# Side-chain preferences at the interface of a minibinder and an Nlp-family regulator

The surface covered by the binder lay across several helices and adjoining loops of an Nlp-family transcriptional regulator from Rhodobacterales. It combined aromatic and small nonpolar side chains with exposed backbone and several charged groups. The binder was a helical miniprotein of 94 residues.

Target sequence: MTKDAISWHPADVRAAVSKAGSTLAKIAEDAGLHVSTAQQALKRPCYAGEQAIAQFLGVPAHHIWPGRYDSAGLPKHPRIRKQLNADNSAVECQKEMAA

Starting binder sequence: SARERYRRLRREVVEYALERRDVFKPAYAEFMKNPSPEAFAKYIEKAREKFEKLLEEFLKENGLPPISDERIVNYFFYRFMMKLSPLLYRELNQ

Predicted complex (target, then binder):
């Protein structure tokens, strides 16, 4: 039986970020993203914002937004999945987390 | 200036605590068993308690007075957590 999981509420994500010492705007800027990108991830699928939040919290994004990722941890959204497939030829590790 | 002294102190305390990051691993591992907003809050509460003990230890070892301004302690903790979280994630999940 597949485990059903519920995404963290947007308010809970904001609270976690605050308790860990940052803001969504700062997370986005530190990741080289537009200042609103992490906030947009709270509202709808947004891979870059989701990864930035997850890396900061030390929690994989599929634990925060289980409904946005498949069982392999890849995003479900078709447009995001297409972009990731196009980027796979460049082969990028999670360099920020490995460094 | 007083600001510059606190920035240096913050960096030294953060480095001291990061060198001892193993003490944070049990609470982080417990959180990762079932990551939820509630579990994260418990993890952060425990991490704050351990960080404050390390801060007190650092100050005593260096002959420095306690820091009574909670705003400074909170700022030190949050700057520490910004560095701690990526390290624990990498070390536990690689």
């Amino acid at each position: 039986m597949t485990k059903d999981a519920i995404s963290w509420h947007p308010a809970d994500v904001r609270a976690a970020v605050s308790k860990a010492g940052s803001t969504l705007a700062k997370i986005a800027e530190d990741a080289g993203l537009h200042v609103s990108t992490a906030q947009q991830a709270l509202k709808r699928p947004c891979y870059a914002g989701e990864q930035a939040i997850a890396q900061f919290l030390g929690v994989p994004a599929h634990h925060i937004w289980p409904g946005r990722y498949d069982s392999a941890g890849l995003p479900k959204h078709p447009r995001i999945r297409k972009q990731l497939n196009a980027d796979n030829s460049a082969v990028e590790c999670q360099k920020e987390m490995a460094a | 200036s007083a600001r510059e002294r606190y920035r240096r102190l913050r960096r030294e305390v953060v480095e001291y605590a990061l060198e001892r990051r193993d003490v944070f691993k049990p609470a982080y591992a417990e959180f990762m068993k079932n990551p939820s907003p509630e579990a994260f809050a418990k993890y952060i509460e425990k991490a704050r308690e351990k960080f404050e003990k390390l801060l007190e230890e650092f100050l005593k070892e260096n002959g420095l007075p306690p820091i009574s301004d909670e705003r400074i302690v909170n700022y030190f903790f949050y700057r520490f957590m910004m560095k701690l979280s990526p390290l624990l994630y990498r070390e536990l999940n690689q």

All structures and outcomes described here were computed, and none was confirmed by experiment. Each trial applied one or more swaps to the working design, meaning the best design up to that point. Residues belong to the binder unless identified as the target's.

## The nonpolar face and its margins

The first trial changed Phe40 to His, Met81 to Asp, Tyr89 to Phe and Gln94 to Thr. Phe40, on helix 2, had rested against target Trp8, Ala16, Ala20 and Leu57. On helix 3, Met81 had grazed target Ala20 and Tyr89 had met target Pro60, while the terminal Gln94 had no regular partner. The predicted result for binding was a large loss relative to the working design. The variant could not be placed reliably on the target, perhaps because polar and charged groups now faced a nonpolar patch.

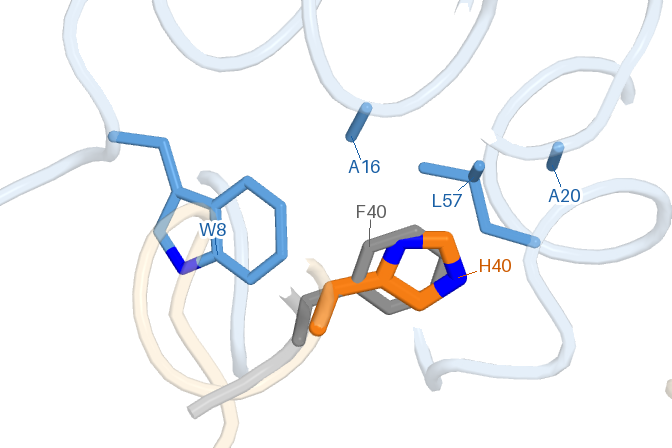
Phe40 to His, overlaid on the earlier pose, with the old side chain in gray, the new one in orange and target Trp8, Ala16, Ala20 and Leu57 in blue. Only one of the repeated predictions is pictured each time, with dashes for its possible hydrogen bonds; some don't hold up in repeat predictions, and the text doesn't count them.

The second trial combined Pro35 to Val, Ile44 to Ala, Phe77 to Met and Ser85 to Asp. Pro35 had contacted target His63, and Ile44 target Lys19. Phe77 had brushed the same lysine, and Ser85 had skimmed target Phe56, Leu57 and Gly58. Taken together, the swaps appeared to disfavor predicted binding strongly. No dependable complex emerged, and lost packing or a carboxylate close to target backbone oxygens could each have contributed.

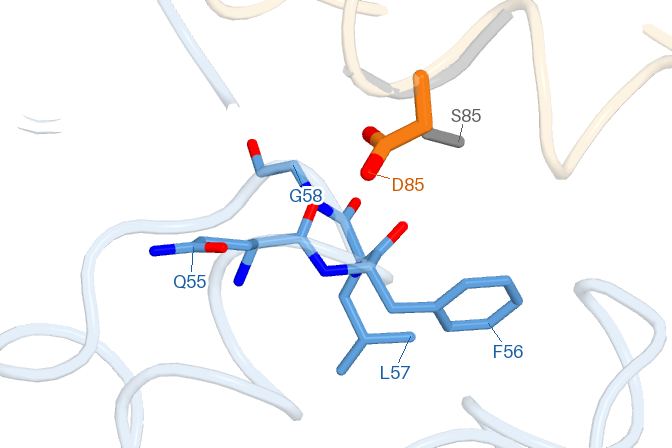
Ser85 to Asp, overlaid on the earlier pose beside target Gln55, Phe56, Leu57 and Gly58.

Next came Tyr28 to Met, Phe77 to Pro, Tyr78 to Phe and Gln94 to His. Tyr28, on helix 1, had hydrogen-bonded to the backbone of target Gly58, and Tyr78 had covered target Ala20 and Gly21; the other two had little or no contact. These swaps greatly disfavored binding in the prediction, leaving the binder's position unresolved. Methionine could not reproduce the hydroxyl's bond, and proline may have distorted helix 3.

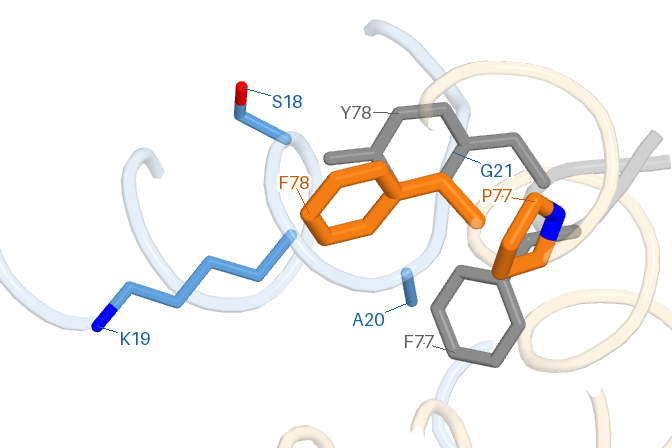
Tyr78 to Phe and Phe77 to Pro, superimposed on the earlier pose near target Lys19, Ala20 and Gly21.

## The start of helix 2, beside target Trp8

The fourth trial changed only Pro37 to Tyr, where the proline had sat against target Trp8 and Asp12. Modelled binding showed a large loss against the working design, with no credible bound arrangement. The aromatic ring may have been a poor fit for a site occupied by compact proline.

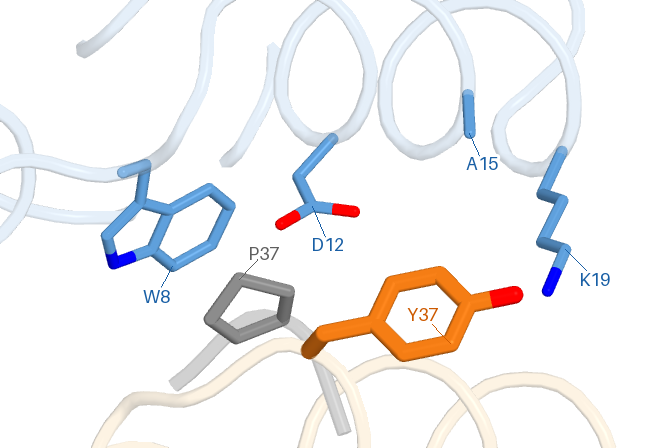
Pro37 to Tyr, overlaid on the earlier pose with target Trp8, Asp12, Ala15 and Lys19.

The fifth trial altered the same contact by changing Pro37 to Val. Taken on its own, this swap appeared to disfavor predicted binding sharply, and placement was again uncertain. Since valine is close to proline in size, the two results suggested a need for the ring's particular shape or its restraint on the backbone.

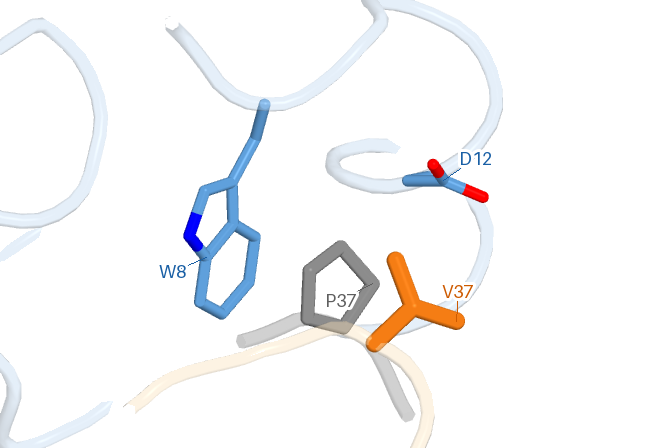
Pro37 to Val, overlaid on the earlier pose with target Trp8 and Asp12.

## Helix 3 over target Ala20 and Phe56

The sixth trial introduced Ser36 to Lys, Tyr78 to Trp, Arg90 to Leu and Gln94 to Val. Tyr78 had lain on target Ala20 and Gly21, Ser36 had just reached target Trp8, and the others lacked steady contacts. The combination strongly disfavored computed binding and yielded no trustworthy complex. Crowding of the target surface by the larger indole was one possible cause.

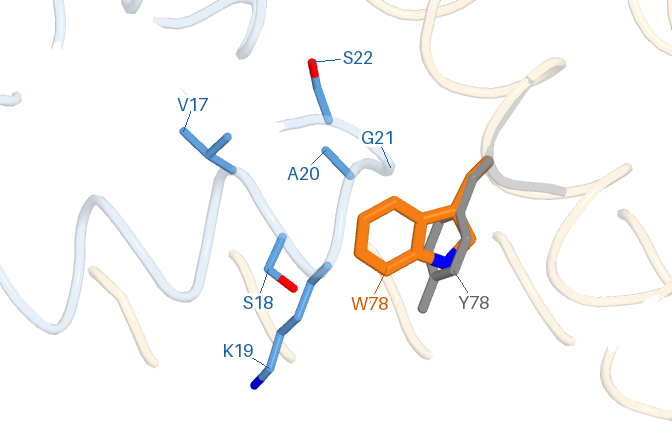
Tyr78 to Trp, superimposed on the earlier pose along target Val17 through Ser22.

The seventh trial made the swaps Glu45 to Asp, Tyr78 to His and Met82 to Ala. Glu45 had no regular partner, whereas Tyr78 had covered target Ala20 and Gly21 and Met82 had pressed on target Phe56. For predicted binding, the result was a gain over the working design, and all three were carried forward. His78 kept the tyrosine's packing and added a hydrogen bond to the backbone of target Lys19. Ala82 only grazed target Phe56, Asp45 remained unpaired, and Tyr89 gained contact with target Val59. Smaller side chains may have let helix 3 settle better, although no single swap could be credited.

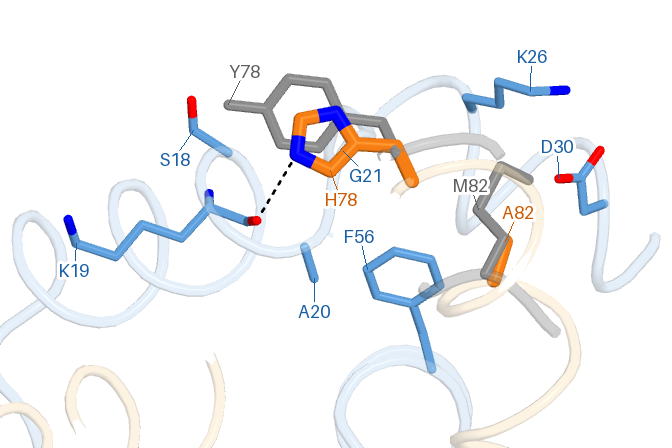
Tyr78 to His and Met82 to Ala, with target residues including Lys19, Ala20, Gly21 and Phe56.

The eighth trial comprised Tyr28 to Asp, Ala41 to Glu, Ala82 to Arg and Ser85 to Asp. Tyr28 had bonded to target Gly58, Ala41 had met target Lys19, and Ala82 and Ser85 had made light contact around target Phe56. As a group, the swaps appeared to disfavor modelled binding heavily. No reliable pose was found, plausibly because the new charges would have had to shed water to enter the interface.

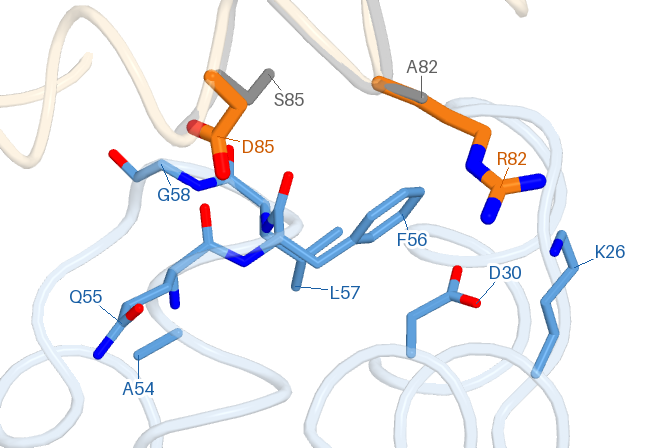
Ser85 to Asp and Ala82 to Arg, overlaid on the earlier pose near target Lys26, Asp30 and Ala54 through Gly58.

The ninth trial changed Met81 to Leu, where the methionine had scarcely reached target Ala20. This swap within the binding region favored predicted binding and joined the working design. Leu81 nestled against target Ala20 and Phe56, and the binder shifted. Ile44 now lay against both Lys19 and Ala20 of the target, and Asp45 formed a salt bridge with that lysine. Met32 left target Pro60, while His78 lost its bond to target Lys19 and its contact with target Ala20. Branched leucine probably fitted this nonpolar space better than flexible methionine.

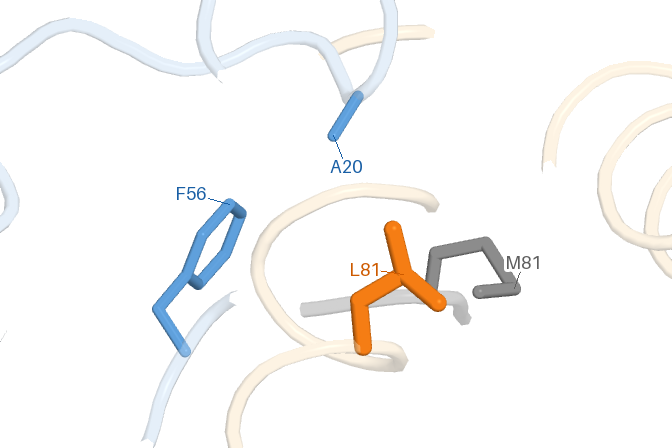
Met81 to Leu, with target Ala20 and Phe56.

## The connecting loop and the charged rim

The tenth trial changed Pro35 to Ala in the loop between helices 1 and 2, where the proline had leaned on target His63. The computed result was a large loss of binding relative to the working design, without a well-defined complex. Alanine offered less surface and may also have loosened the loop.

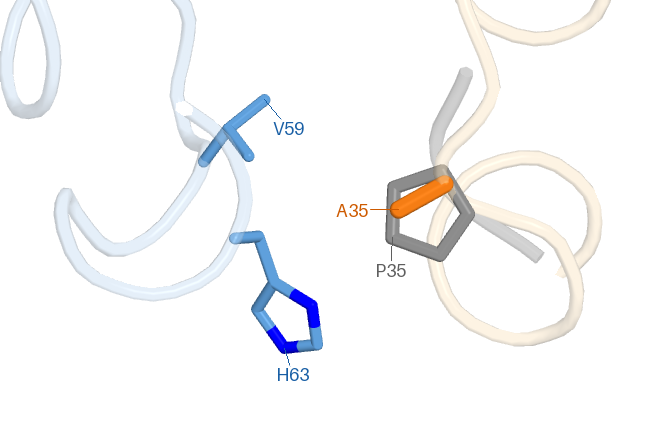
Pro35 to Ala, superimposed on the earlier pose near target Val59 and His63.

The eleventh trial joined Pro35 to Ala with Asp45 to Glu and Arg79 to Lys. Besides the proline's contact, these involved the salt bridges from Asp45 to target Lys19 and from Arg79 to target Asp30. Together they appeared to disfavor predicted binding severely, and the pose remained undetermined. The proline swap had sufficed for such a loss, so little could be inferred about the two charge-preserving swaps.

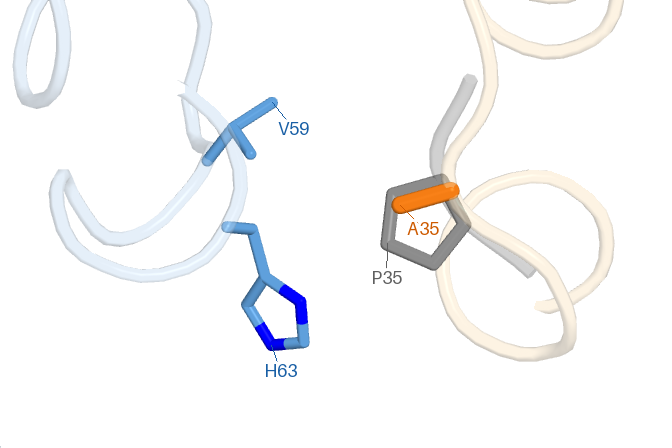
Pro35 to Ala in the combined variant, overlaid on the earlier pose near target Val59 and His63.

The twelfth trial applied Ala41 to Val, Arg48 to Asp, Arg79 to Ala and Tyr89 to Phe. Ala41 had touched target Lys19, Arg48 had hydrogen-bonded to that residue's backbone, Arg79 had paired with target Asp30, and Tyr89 had rested on target Pro60. The set strongly disfavored modelled binding and gave no convincing placement. Losing both arginine interactions was a plausible cause, though it was not isolated.

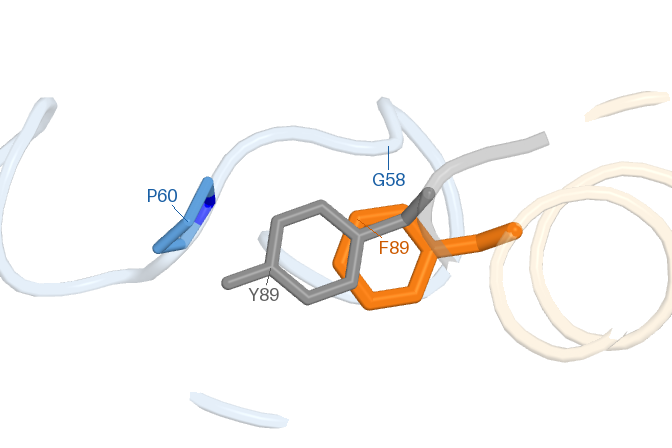
Tyr89 to Phe, overlaid on the earlier pose beside target Gly58 and Pro60.

## Helices 2 and 3 around target Ala20

The thirteenth trial changed Phe77 to Glu, replacing a ring that by then lay against target Ala20. Predicted binding showed a loss relative to the working design. Glu77 found no steady partner, Asn74 lost target Gly21, and His78 lost its packing against target Ser22 and Phe56. Contacts gained by Met32, Phe40 and Pro86, with target Pro60, Ala20 and Phe56 respectively, did not compensate. A negative charge probably suited this uncharged spot poorly.

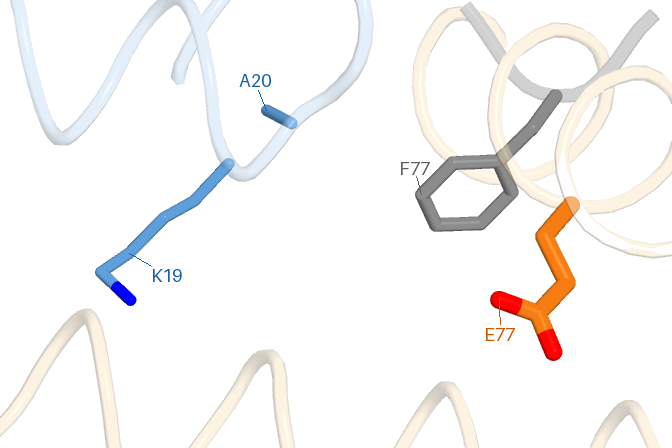
Phe77 to Glu, with target Lys19 and Ala20.

The fourteenth trial combined Pro37 to Val, Phe40 to Met, Arg48 to Asn and Leu81 to Val. Pro37 and Phe40 had shared target Trp8, with Phe40 also reaching target Ala16 and Leu57. Arg48 had bonded to target Lys19, and Leu81 had spanned target Ala20 and Phe56. Collectively, the swaps appeared to disfavor computed binding greatly, leaving no interpretable contacts. Pro37 to Val, already damaging alone, could have accounted for the result.

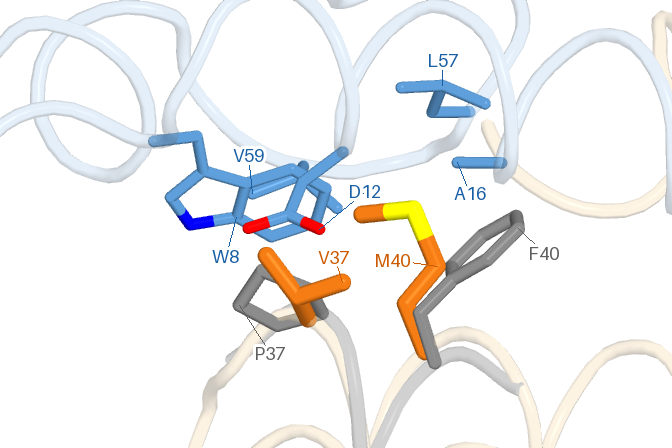
Phe40 to Met and Pro37 to Val, superimposed on the earlier pose with target Trp8, Asp12, Ala16, Leu57 and Val59.

The fifteenth trial introduced Phe31 to Tyr, Phe77 to Trp, His78 to Asn and Leu81 to Tyr. Phe31 had met target Val59, and Phe77 and Leu81 had shared target Ala20. His78 had bonded to the backbone of target Gly21 while touching target Ser22 and Phe56. These swaps heavily disfavored predicted binding, and no secure pose resulted. The three enlarged side chains may have overfilled the interface.

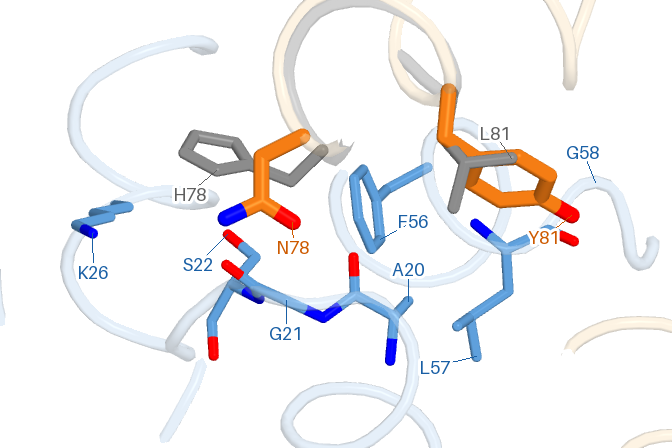
His78 to Asn and Leu81 to Tyr, overlaid on the earlier pose near target Ala20, Gly21, Ser22 and Phe56.

The sixteenth trial made the swaps Ser36 to Thr, Tyr75 to Asp, Phe77 to Met and Leu87 to Ile. Ser36 had brushed target Trp8, Phe77 had covered target Ala20, and the other two had no lasting contact. The result for modelled binding was a gain over the working design, and all four were kept. Asp75 formed a salt bridge with target Lys26. Met77 grazed target Ala20 and Gly21, while Thr36 and Ile87 behaved like their predecessors. Elsewhere, target Trp8 gained packing from Phe31 and a hydrogen bond to the Pro35 backbone, and His78 exchanged packing on target Gly21 for a hydrogen bond to target Ser22. The new charge pair was a likely contributor, but was never tested separately.

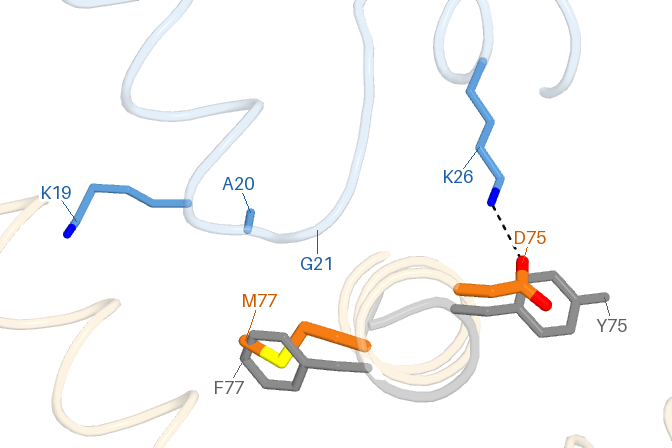
Phe77 to Met and Tyr75 to Asp, with target Lys19, Ala20, Gly21 and Lys26.

The seventeenth trial changed Phe40 to Tyr, Ile44 to Val and Asp45 to Glu, all on helix 2. Phe40 had contacted target Trp8, Ala16 and Leu57, Ile44 had lain on target Lys19 and Ala20, and Asp45 had paired with that lysine. Taken together, they appeared to disfavor predicted binding strongly, with no reliable complex. Although each swap was conservative, burying a hydroxyl or trimming the isoleucine may have spoiled a close fit.

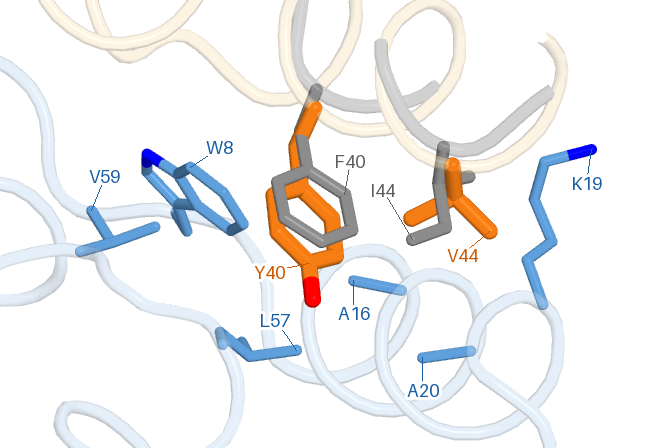
Phe40 to Tyr and Ile44 to Val, overlaid on the earlier pose near target Trp8, Ala16, Lys19, Ala20 and Leu57.

The eighteenth trial combined Thr36 to Ile, Phe40 to Met, Met77 to Asn and Leu81 to His. Thr36 and Met77 had made only glancing contacts, whereas Phe40 had occupied the patch beside target Trp8 and Leu81 had bridged target Ala20 and Phe56. The swaps had a roughly neutral influence on predicted binding and were not adopted. Met40 lay against target Trp8, Leu57 and Val59, and Ile36 still grazed target Trp8. Asn77 hydrogen-bonded to the backbone of target Ala20, and His81 to that of target Phe56 while keeping the leucine's contacts. Ile44 gained target Ala16, but Phe31 and Pro35 lost their interactions with target Trp8. The new backbone bonds may have offset those losses.

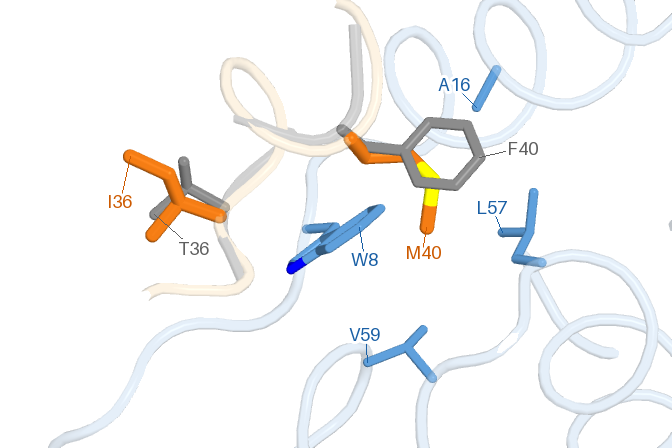
Phe40 to Met and Thr36 to Ile, with target Trp8, Ala16, Leu57 and Val59.

## The interface as a whole

The best design came from the sixteenth trial. Its predicted binding was far better than that of the start, and its interface was modelled with confidence. It carried Ser36 to Thr, Glu45 to Asp, Tyr75 to Asp, Phe77 to Met, Tyr78 to His, Met81 to Leu, Met82 to Ala and Leu87 to Ile.

Final binder sequence: SARERYRRLRREVVEYALERRDVFKPAYAEFMKNPTPEAFAKYIDKAREKFEKLLEEFLKENGLPPISDERIVNDFMHRFLAKLSPILYRELNQ

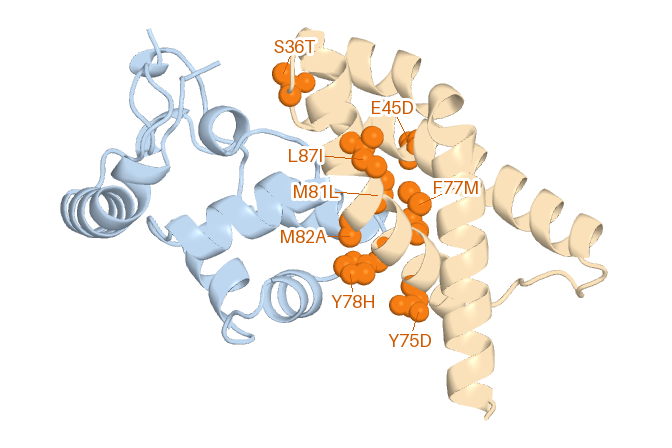
The final complex, with the target in pale blue, the binder in pale orange and the side chains that differ from the start as orange spheres.

The predictions favored a closely fitted, largely nonpolar center: Phe40 against target Trp8, Ala16 and Leu57, Ile44 against target Lys19 and Ala20, and Leu81 against target Ala20 and Phe56, with a small Ala82 alongside. Pro35 and Pro37 held the edge at target His63 and Trp8. Single swaps supported these prolines and Leu81 most directly. Tyr28, Phe31 and Tyr89 covered the target loop from Gly58 to Pro60, although none was varied alone.

Around this center, the predictions favored polar groups with specific partners: Asp45 and Arg48 for target Lys19, Asp75 for target Lys26, Arg79 for target Asp30, His78 for target Ser22 and Asp30, and Ser85 for the backbone of target Phe56. Methionine at 40 and uncharged hydrogen-bonding residues at 77 and 81 were tolerated in combination. The predictions argued against replacing either proline or placing glutamate at 77 and, less certainly because the swaps came in groups, against new charges at 81, 82 or 85 and larger or more polar rings at 40.